Substitutions in a minibinder against the DOG1 domain of rice TGAL4

The binder covers a mostly helical, largely hydrophobic surface on the DOG1 domain of transcription factor TGAL4 from Oryza sativa subsp. japonica. Phenylalanine, leucine and methionine side chains make up much of this surface, and a few charged residues offer polar partners.

The target sequence is: AAMFDVDYARWLEEDSQRMAELHGGLHAHLPDSDLRAIVDDTLTHYDHLFNLKGMAAKADVFHLITGMWATPAERCFLWMGGFRPSELLKTLTPQLDPLTEQQVVGICNLQQSSQQAEEALSQGLDQLHQSLAETVAGGSPLDDPNVGSFMGHMAIALGQLSNLEGFVIQADNLRQQTIHQMHRILTVRQAARCFLAIGEYHNRLRALSSLWASR

The starting binder, a 64-residue miniprotein, is: RSEEEEDDIEFAGLSPEERKYLKLLRRVRRYLKDLYEFVEKHGDGSDEDKSQYKRYFDMYVKNQ

Predicted structure:
């Protein structure tokens, strides 16, 4: 938990640097080859985040899924420990104009398939939550006079905890896939604008949390 | 005081999803604590199960 928060704070510092490079590159009208380098570095920057979150899911999945690493306003919009891909795409798409007809279809298909995957993950996680809560909410396992039954009960609970880690990891895989697919659909300049918009969106959420504290 | 009332006080101001998983974590911690003496005394479970138990116990009970 504490290790992830330190790594995440460092990642956020790098994020500010990547956003400044994107903003500067777009305003300086850099050629595509130079802009591509900035976009590729930003994609690597996001891959690094999902690597950090993958390690954190195995170390403390509850820290991720409860959102204790995020600001209060960000927590209001968390889905399974991060952004909801279909909602992010819906927010971003108006900012990417103009798009070709082929790009519009590609983004629409990505949004729809992401939403379907999100619903499946949400249903699976809801079922797991109910099952784990039931498993651990029963009377003390020590009240069972059969030791073998008690060990079996423990094995089930441990497996359910492991499955919880898996759901959070799968949600991150969906997030990562969504970002990579957008990068594939968009031109270099569109991708730069897309990544800048993602960073600005999350910065606005973090700034909103500060405004709540200041009044 | 009921568990529900204690949860309402402890988790006030959190989103429904935050409360949902914090409540689950507390129950998981209790479950792992209740198993401690049994796992220490009854070493007849598989090495894999004991290793997994120790991982979660250290993670959520010992190191919190």
């Amino acid at each position: 938990a504490a290790m992830f928060d330190v790594d995440y704070a460092r990642w956020l510092e790098e994020d500010s640097q990547r956003m400044a490079e994107l903003h500067g590159g777009l305003h300086a009208h850099l050629p595509d080859s130079d802009l591509r380098a900035i976009v590729d570095d930003t994609l690597t920057h996001y891959d690094h985040l999902f690597n950090l979150k993958g390690m954190a899911a195995k170390a403390d999945v509850f820290h991720l899924i409860t959102g204790m690493w995020a600001t209060p306003a960000e927590r209001c919009f968390l889905w399974m420990g991060g952004f909801r891909p279909s909602e992010l795409l819906k927010t971003l798409t108006p900012q990417l104009d103009p798009l070709t007809e082929q790009q519009v279809v590609g983004i629409c298909n990505l949004q729809q398939s992401s939403q379907q995957a999100e619903e499946a993950l949400s249903q699976g996680l809801d079922q797991l939550h109910q099952s784990l809560a039931e498993t651990v909410a029963g009377g003390s396992p020590l009240d069972d006079p059969n030791v073998g039954s008690f060990m079996g009960h423990m094995a089930i609970a441990l497996g359910q905890l492991s499955n919880l880690e898996g759901f959070v990891i799968q949600a991150d895989n969906l997030r990562q896939q969504t970002i990579h697919q957008m990068h594939r659909i968009l031109t270099v300049r569109q991708a730069a604008r897309c990544f800048l918009a993602i960073g600005e969106y999350h910065n606005r959420l973090r700034a909103l949390s500060s405004l709540w504290a200041s009044r | 005081r009921s568990e529900e009332e204690e949860d309402d006080i402890e988790f006030a101001g959190l989103s429904p999803e935050e409360r949902k998983y914090l409540k689950l974590l507390r129950r998981v911690r209790r479950y792992l604590k209740d198993l401690y003496e049994f796992v220490e005394k009854h070493g007849d479970g598989s090495d894999e199960d004991k290793s997994q138990y120790k991982r979660y116990f250290d993670m959520y009970v010992k190191n919190q």

All structures and effects described here are predictions from models, and none has been checked by experiment. Each variant is compared with the template, the best design so far, which at first is the starting binder. Substituted residues always belong to the binder, which uses mainly its second and third helices, and the residues they touch belong to the target.

The first variant has lysine in place of Leu25 in the second helix, and in the third, leucine in place of both Asp49 and Tyr53 and arginine in place of Met59. In the template, Leu25 rests on target Phe62, Tyr53 on Met154 and Met59 on Ala59, while Asp49 only grazes the surface around Ala155. The combination is predicted to be beneficial and becomes the template. Lys25 keeps Phe62 and adds a salt bridge to Asp60, while Arg59 pairs with Glu165, taking over from binder Arg55, and hydrogen-bonds to the Lys58 backbone. Both leucines meet Met154. Matching charges and a more hydrophobic third helix probably help, though their shares cannot be separated.

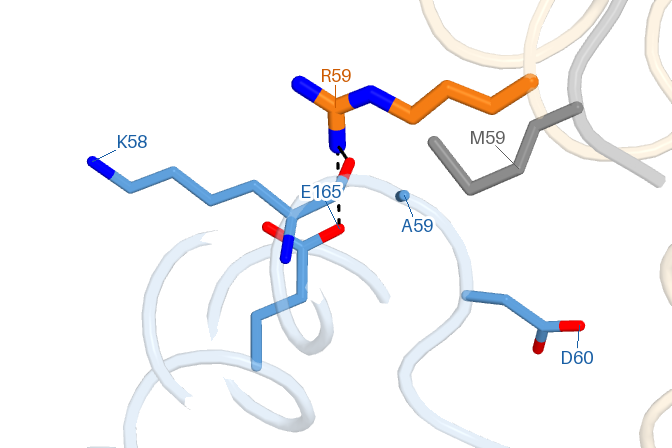
Arginine in place of Met59 near target Lys58 and Glu165, with the old side chain gray, the new one orange and target residues blue. The close-ups each come from a single predicted structure, whose polar contacts are dashed; only those that persist from model to model count as bonds in the text.

Next come tyrosine in place of Glu18, valine in place of Tyr56, methionine in place of Arg59 and tryptophan in place of Tyr60. Glu18 pairs with target Arg75, Tyr56 and Arg59 both engage Glu165, Tyr56 also covers Leu158 and Leu161, and Tyr60 bonds to the Val61 backbone. The predicted effect is strongly deleterious. Those polar links disappear, and Val56 reaches only Leu158. New packing by Tyr18 and Trp60 apparently cannot make up the loss.

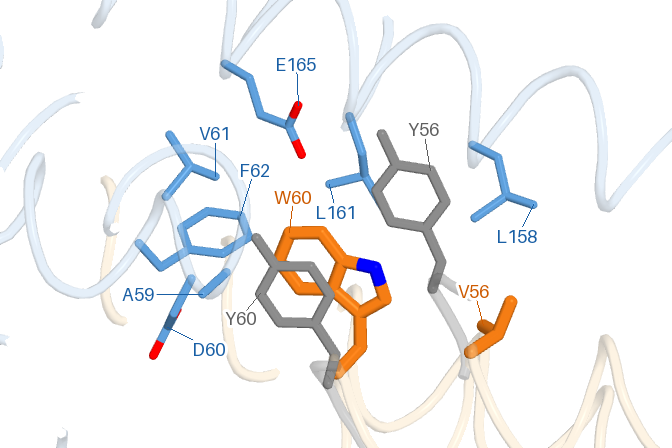
Tryptophan in place of Tyr60 and valine in place of Tyr56, near target Phe62, Leu158, Leu161 and Glu165.

Another variant puts phenylalanine in place of both Tyr31 and Tyr56, which hydrogen-bond to target His153 and Glu165, respectively. This is predicted to be neutral, so the template stays. The bonds are gone, but Phe31 still lies against Val136, His153 and Ala157, and Phe56 against Leu161 and Ser162. The rings seem to matter more than their hydroxyls.

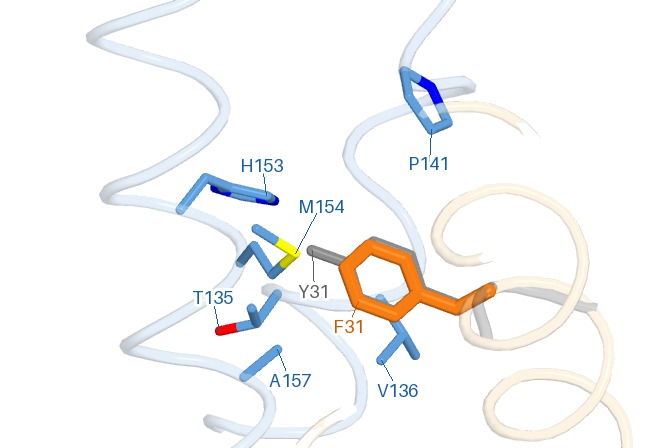
Phenylalanine in place of Tyr31, among target Val136, His153 and Ala157.

Along the second helix, histidine goes in place of Tyr21, serine in place of Leu24, lysine in place of Arg27 and tyrosine in place of Phe38. Tyr21 and Leu24 share target Phe62 and His129, Arg27 brushes Val136, and Phe38 meets Leu142 and Phe150. Together the substitutions are predicted to be strongly deleterious. The binder can no longer be placed reliably, so its new contacts are unknown. Added polarity on a hydrophobic face is a plausible cause.

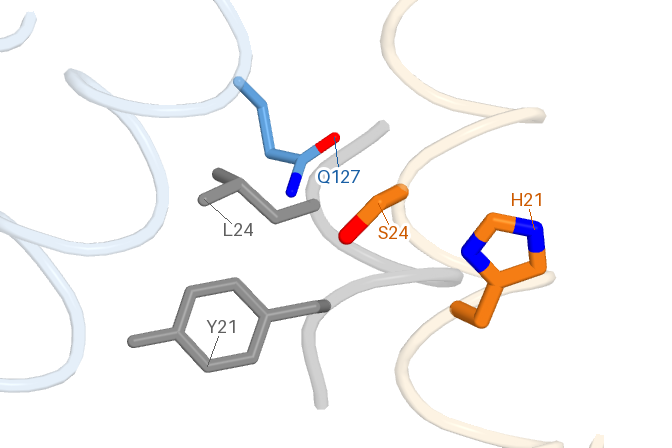
Serine in place of Leu24 and histidine in place of Tyr21, with the template overlaid on the variant's pose and target Gln127 drawn.

The following variant carries tyrosine in place of Leu14, a loop residue that hardly reaches target Met68, and alanine in place of Leu35, which contacts Pro141, Phe150 and Met154 from the second helix. A beneficial effect is predicted, and both enter the template. Tyr14 settles on Met68, and Ala35 retains Phe150 and Met154. Nearby, binder Tyr31 gains a bond to the Met154 backbone, Phe38 reaches Val147 and Val39 reaches Met151. The smaller residue may let the helix sit closer, although the loop tyrosine could also account for the gain.

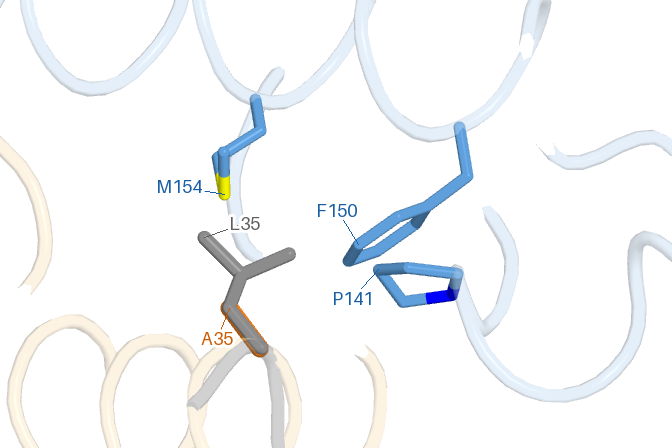
Alanine in place of Leu35, beside target Pro141, Phe150 and Met154.

Proline in place of Lys25 is then combined with glutamate in place of Asp34. Lys25 engages target Asp60 and Phe62, and Asp34 touches Leu142. The pair is predicted to be strongly deleterious, and no dependable arrangement of the complex emerges. Proline is the likelier cause, since it removes the charge and interrupts backbone hydrogen bonding within the second helix.

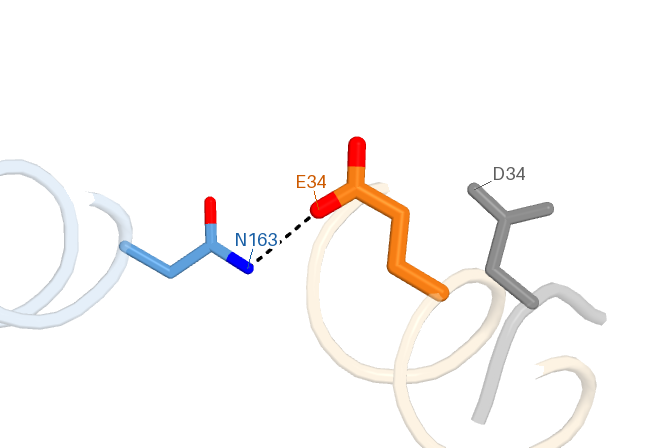
Glutamate in place of Asp34, with the template overlaid on the variant's pose and target Asn163 drawn.

The next variant has isoleucine in place of Tyr31, which spans target Val136, Pro141, His153, Met154 and Ala157, and methionine in place of Ala35, which faces Phe150 and Met154. It is predicted to be deleterious. Ile31 keeps only Val136 and Pro141, and Met35 finds no new partner. Since phenylalanine is tolerated at position 31, losing the ring probably costs more than losing the hydrogen bonds, and bulk at 35 may add to it.

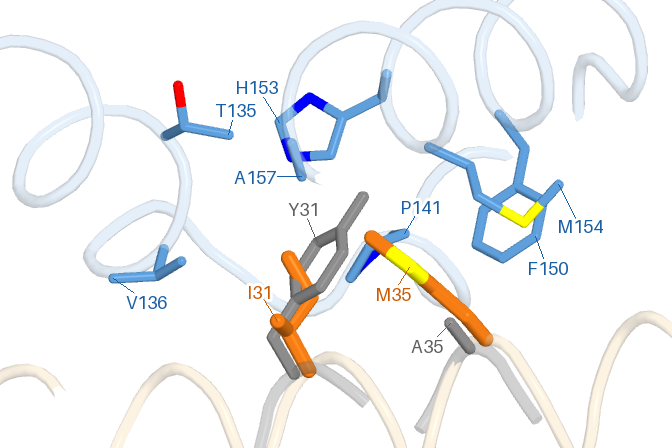
Isoleucine in place of Tyr31 and methionine in place of Ala35, near target Val136, Phe150, His153 and Met154.

Isoleucine in place of Asp44 comes with tryptophan in place of Leu53. Asp44, in the loop between the binding helices, touches target Val147, and Leu53 touches Met154. The prediction is a deleterious effect. Both keep their partners, with Ile44 adding Met151 and Trp53 adding Leu158, so the contacts do not readily explain the result. Tryptophan may be too bulky here.

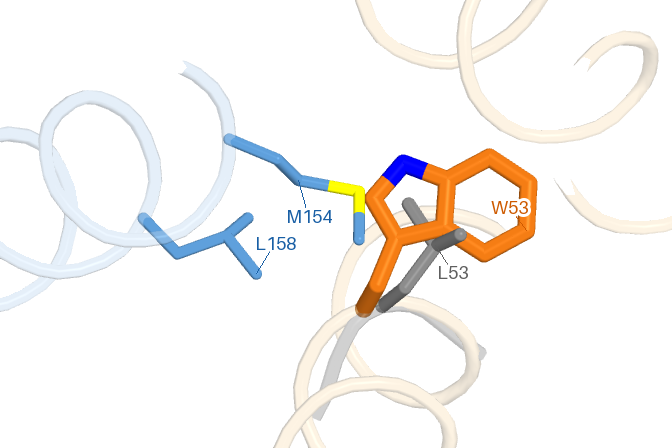
Tryptophan in place of Leu53, beside target Met154 and Leu158.

In the loops, tryptophan goes in place of Tyr14, which lies on target Met68, and lysine in place of Asp44, which lies on Val147. These are predicted to be neutral and are not kept. Trp14 extends to Arg75 as well as Met68, and Lys44 stays on Val147 despite the reversed charge. Both sites appear permissive.

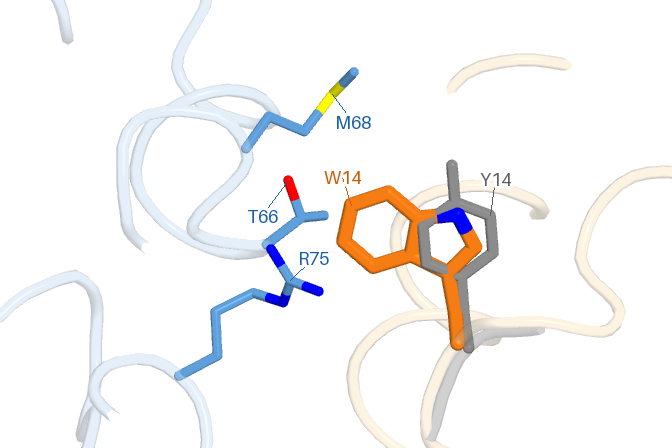
Tryptophan in place of Tyr14, near target Thr66, Met68 and Arg75.

A broader variant has valine in place of Tyr21, methionine in place of Asp44, and lysine in place of both Gln52 and Gln64. Tyr21 sits among target Phe62, Ile65, Leu125 and His129, Asp44 meets Val147, Gln52 meets Leu158, and the terminal Gln64 skims Ala59 and Asp60. The net effect is predicted to be neutral, leaving the template unchanged. Val21 holds Phe62 and Ile65 and adds Thr66, Met44 and Lys52 inherit the old partners, and Lys64 touches Ala1. Hydrophobic contact with Phe62 and Ile65 may suffice at position 21, unless the other changes mask a loss.

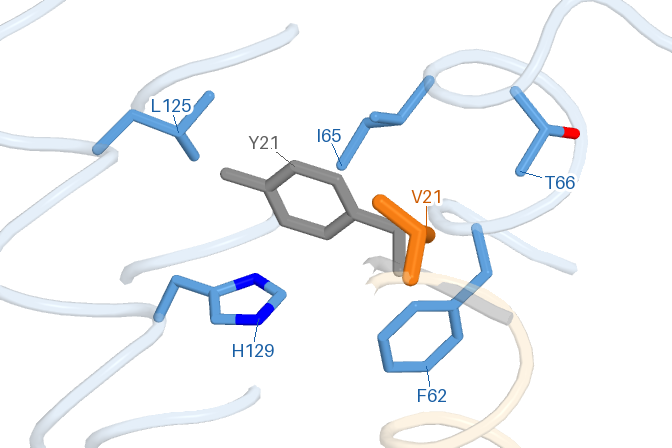
Valine in place of Tyr21, among target Phe62, Ile65, Thr66, Leu125 and His129.

Asparagine in place of Asp34 and alanine in place of Asp44 remove the charges beside target Leu142 and Val147. The variant is predicted to be neutral and is set aside. Asn34 shifts to Pro141 and Ala44 to Met151, which looks like an even exchange of contacts.

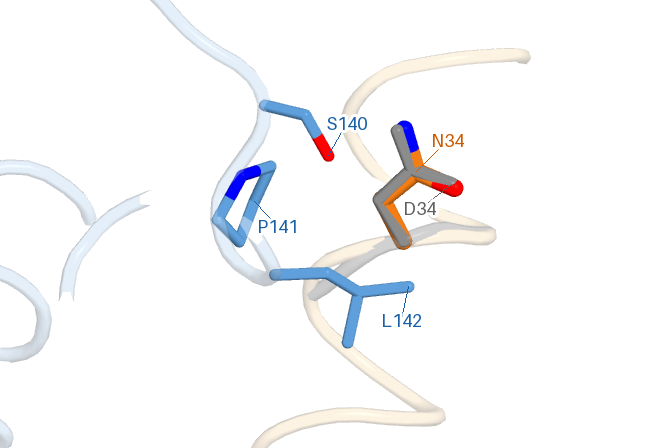
Asparagine in place of Asp34, near target Ser140, Pro141 and Leu142.

Alanine in place of Asp44, the neighbor of target Val147, is also paired with lysine in place of Arg26, a second-helix residue with no lasting target contact. This is predicted to be slightly beneficial, and both join the template. Ala44 again meets Met151 and binder Tyr56 gains contact with Ser162, while Lys26 has no steady partner. The same gains appear in the preceding neutral variant, so they do not explain the small advantage.

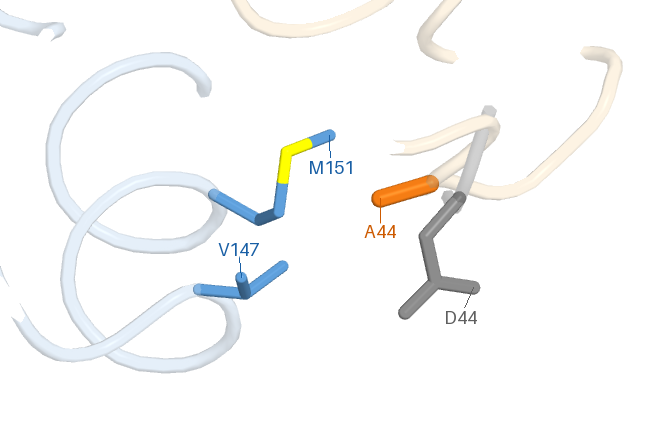
Alanine in place of Asp44, near target Val147 and Met151.

Methionine in place of Tyr21, in the cluster around target Phe62, accompanies phenylalanine in place of Gln52, which leans on Leu158. The predicted outcome is neutral, and neither is kept. Met21 contacts Phe62, Ile65, Thr66 and His129, and Phe52 remains on Leu158. As with valine at 21, binder Lys20 loses its salt bridge to Asp126, suggesting that neither this bridge nor the ring at 21 is essential.

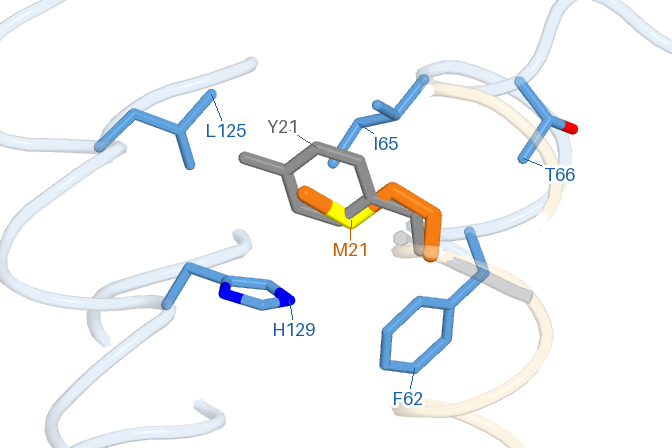
Methionine in place of Tyr21, among target Phe62, Ile65, Thr66 and His129.

Asparagine in place of Asp34 is next joined by phenylalanine in place of Tyr56. Asp34 now only grazes target Leu142, while Tyr56 covers Leu158, Leu161 and Ser162 and bonds to Glu165. With a neutral effect predicted, the template stands. Asn34 makes no persistent contact, and Phe56 keeps every partner but Glu165, again pointing to the ring as the useful part.

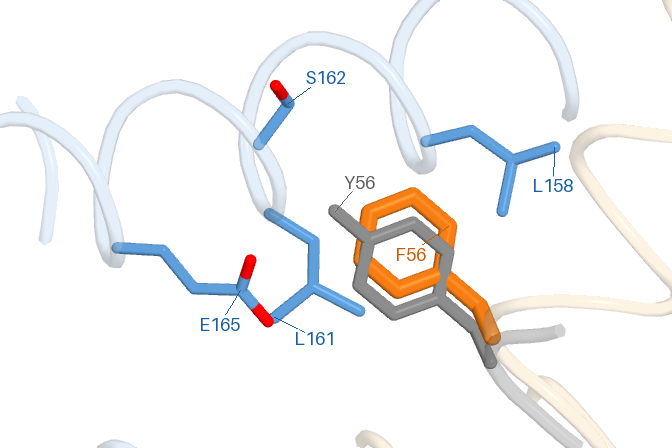
Phenylalanine in place of Tyr56, beside target Leu158, Leu161, Ser162 and Glu165.

A further variant has valine in place of Ala44, which touches target Met151, and glutamate in place of Leu49, which touches Met151, Met154 and Ala155. It is predicted to be neutral and is not carried forward. Val44 moves to Val147, and Glu49 keeps only Met151. New hydrogen bonds from binder Tyr60 to target Glu165 and from binder Gln64 to target Asp60 may offset the lost packing.

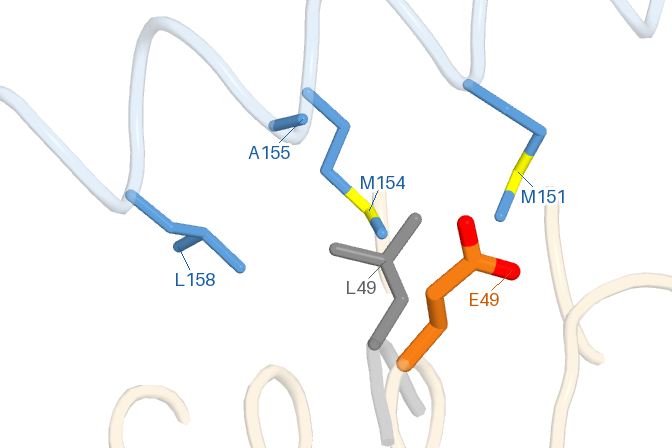
Glutamate in place of Leu49, near target Met151, Met154, Ala155 and Leu158.

The best design overall carries Tyr14, Lys25, Lys26, Ala35, Ala44, Leu49, Leu53 and Arg59. Together these substitutions are predicted to be strongly beneficial relative to the start, and the interface is modelled with confidence.

Its sequence is: RSEEEEDDIEFAGYSPEERKYLKLKKRVRRYLKDAYEFVEKHGAGSDELKSQLKRYFDRYVKNQ

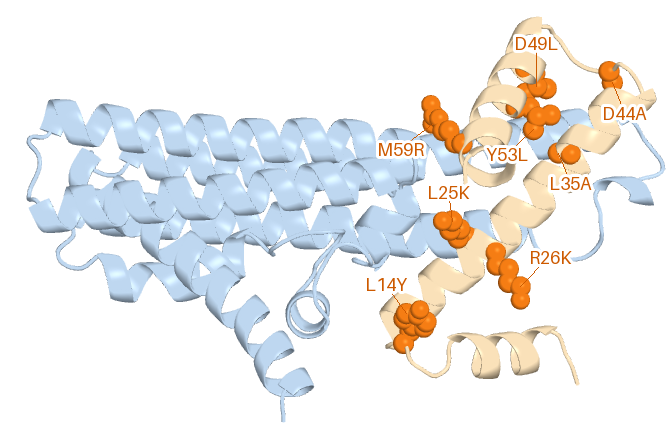
The whole final complex, with the target pale blue, the binder pale orange and side chains that differ from the start as orange spheres.

For this target, the predictions favor a hydrophobic helical face with well-placed charges. Binder positions 21, 24 and 28 supply nonpolar side chains to the region around target Phe62 and Leu132, while Phe38, Val39 and Leu53 cover the patch around target Phe150, Met151 and Met154. Tyrosine or phenylalanine suits binder positions 31 and 56, and a small residue appears to suit 35. The favored polar pairs join binder Glu18, Lys25 and Arg59 to target Arg75, Asp60 and Glu165, respectively, with binder Tyr60 bonding to the target backbone. Binder positions 14, 44, 49 and 52 allow more variety. Judging from combined substitutions, the changes to avoid are proline in the second helix, polar residues at 21 and 24, loss of the rings at 31 and 56, removal of several polar pairs at once, and probably tryptophan at 53.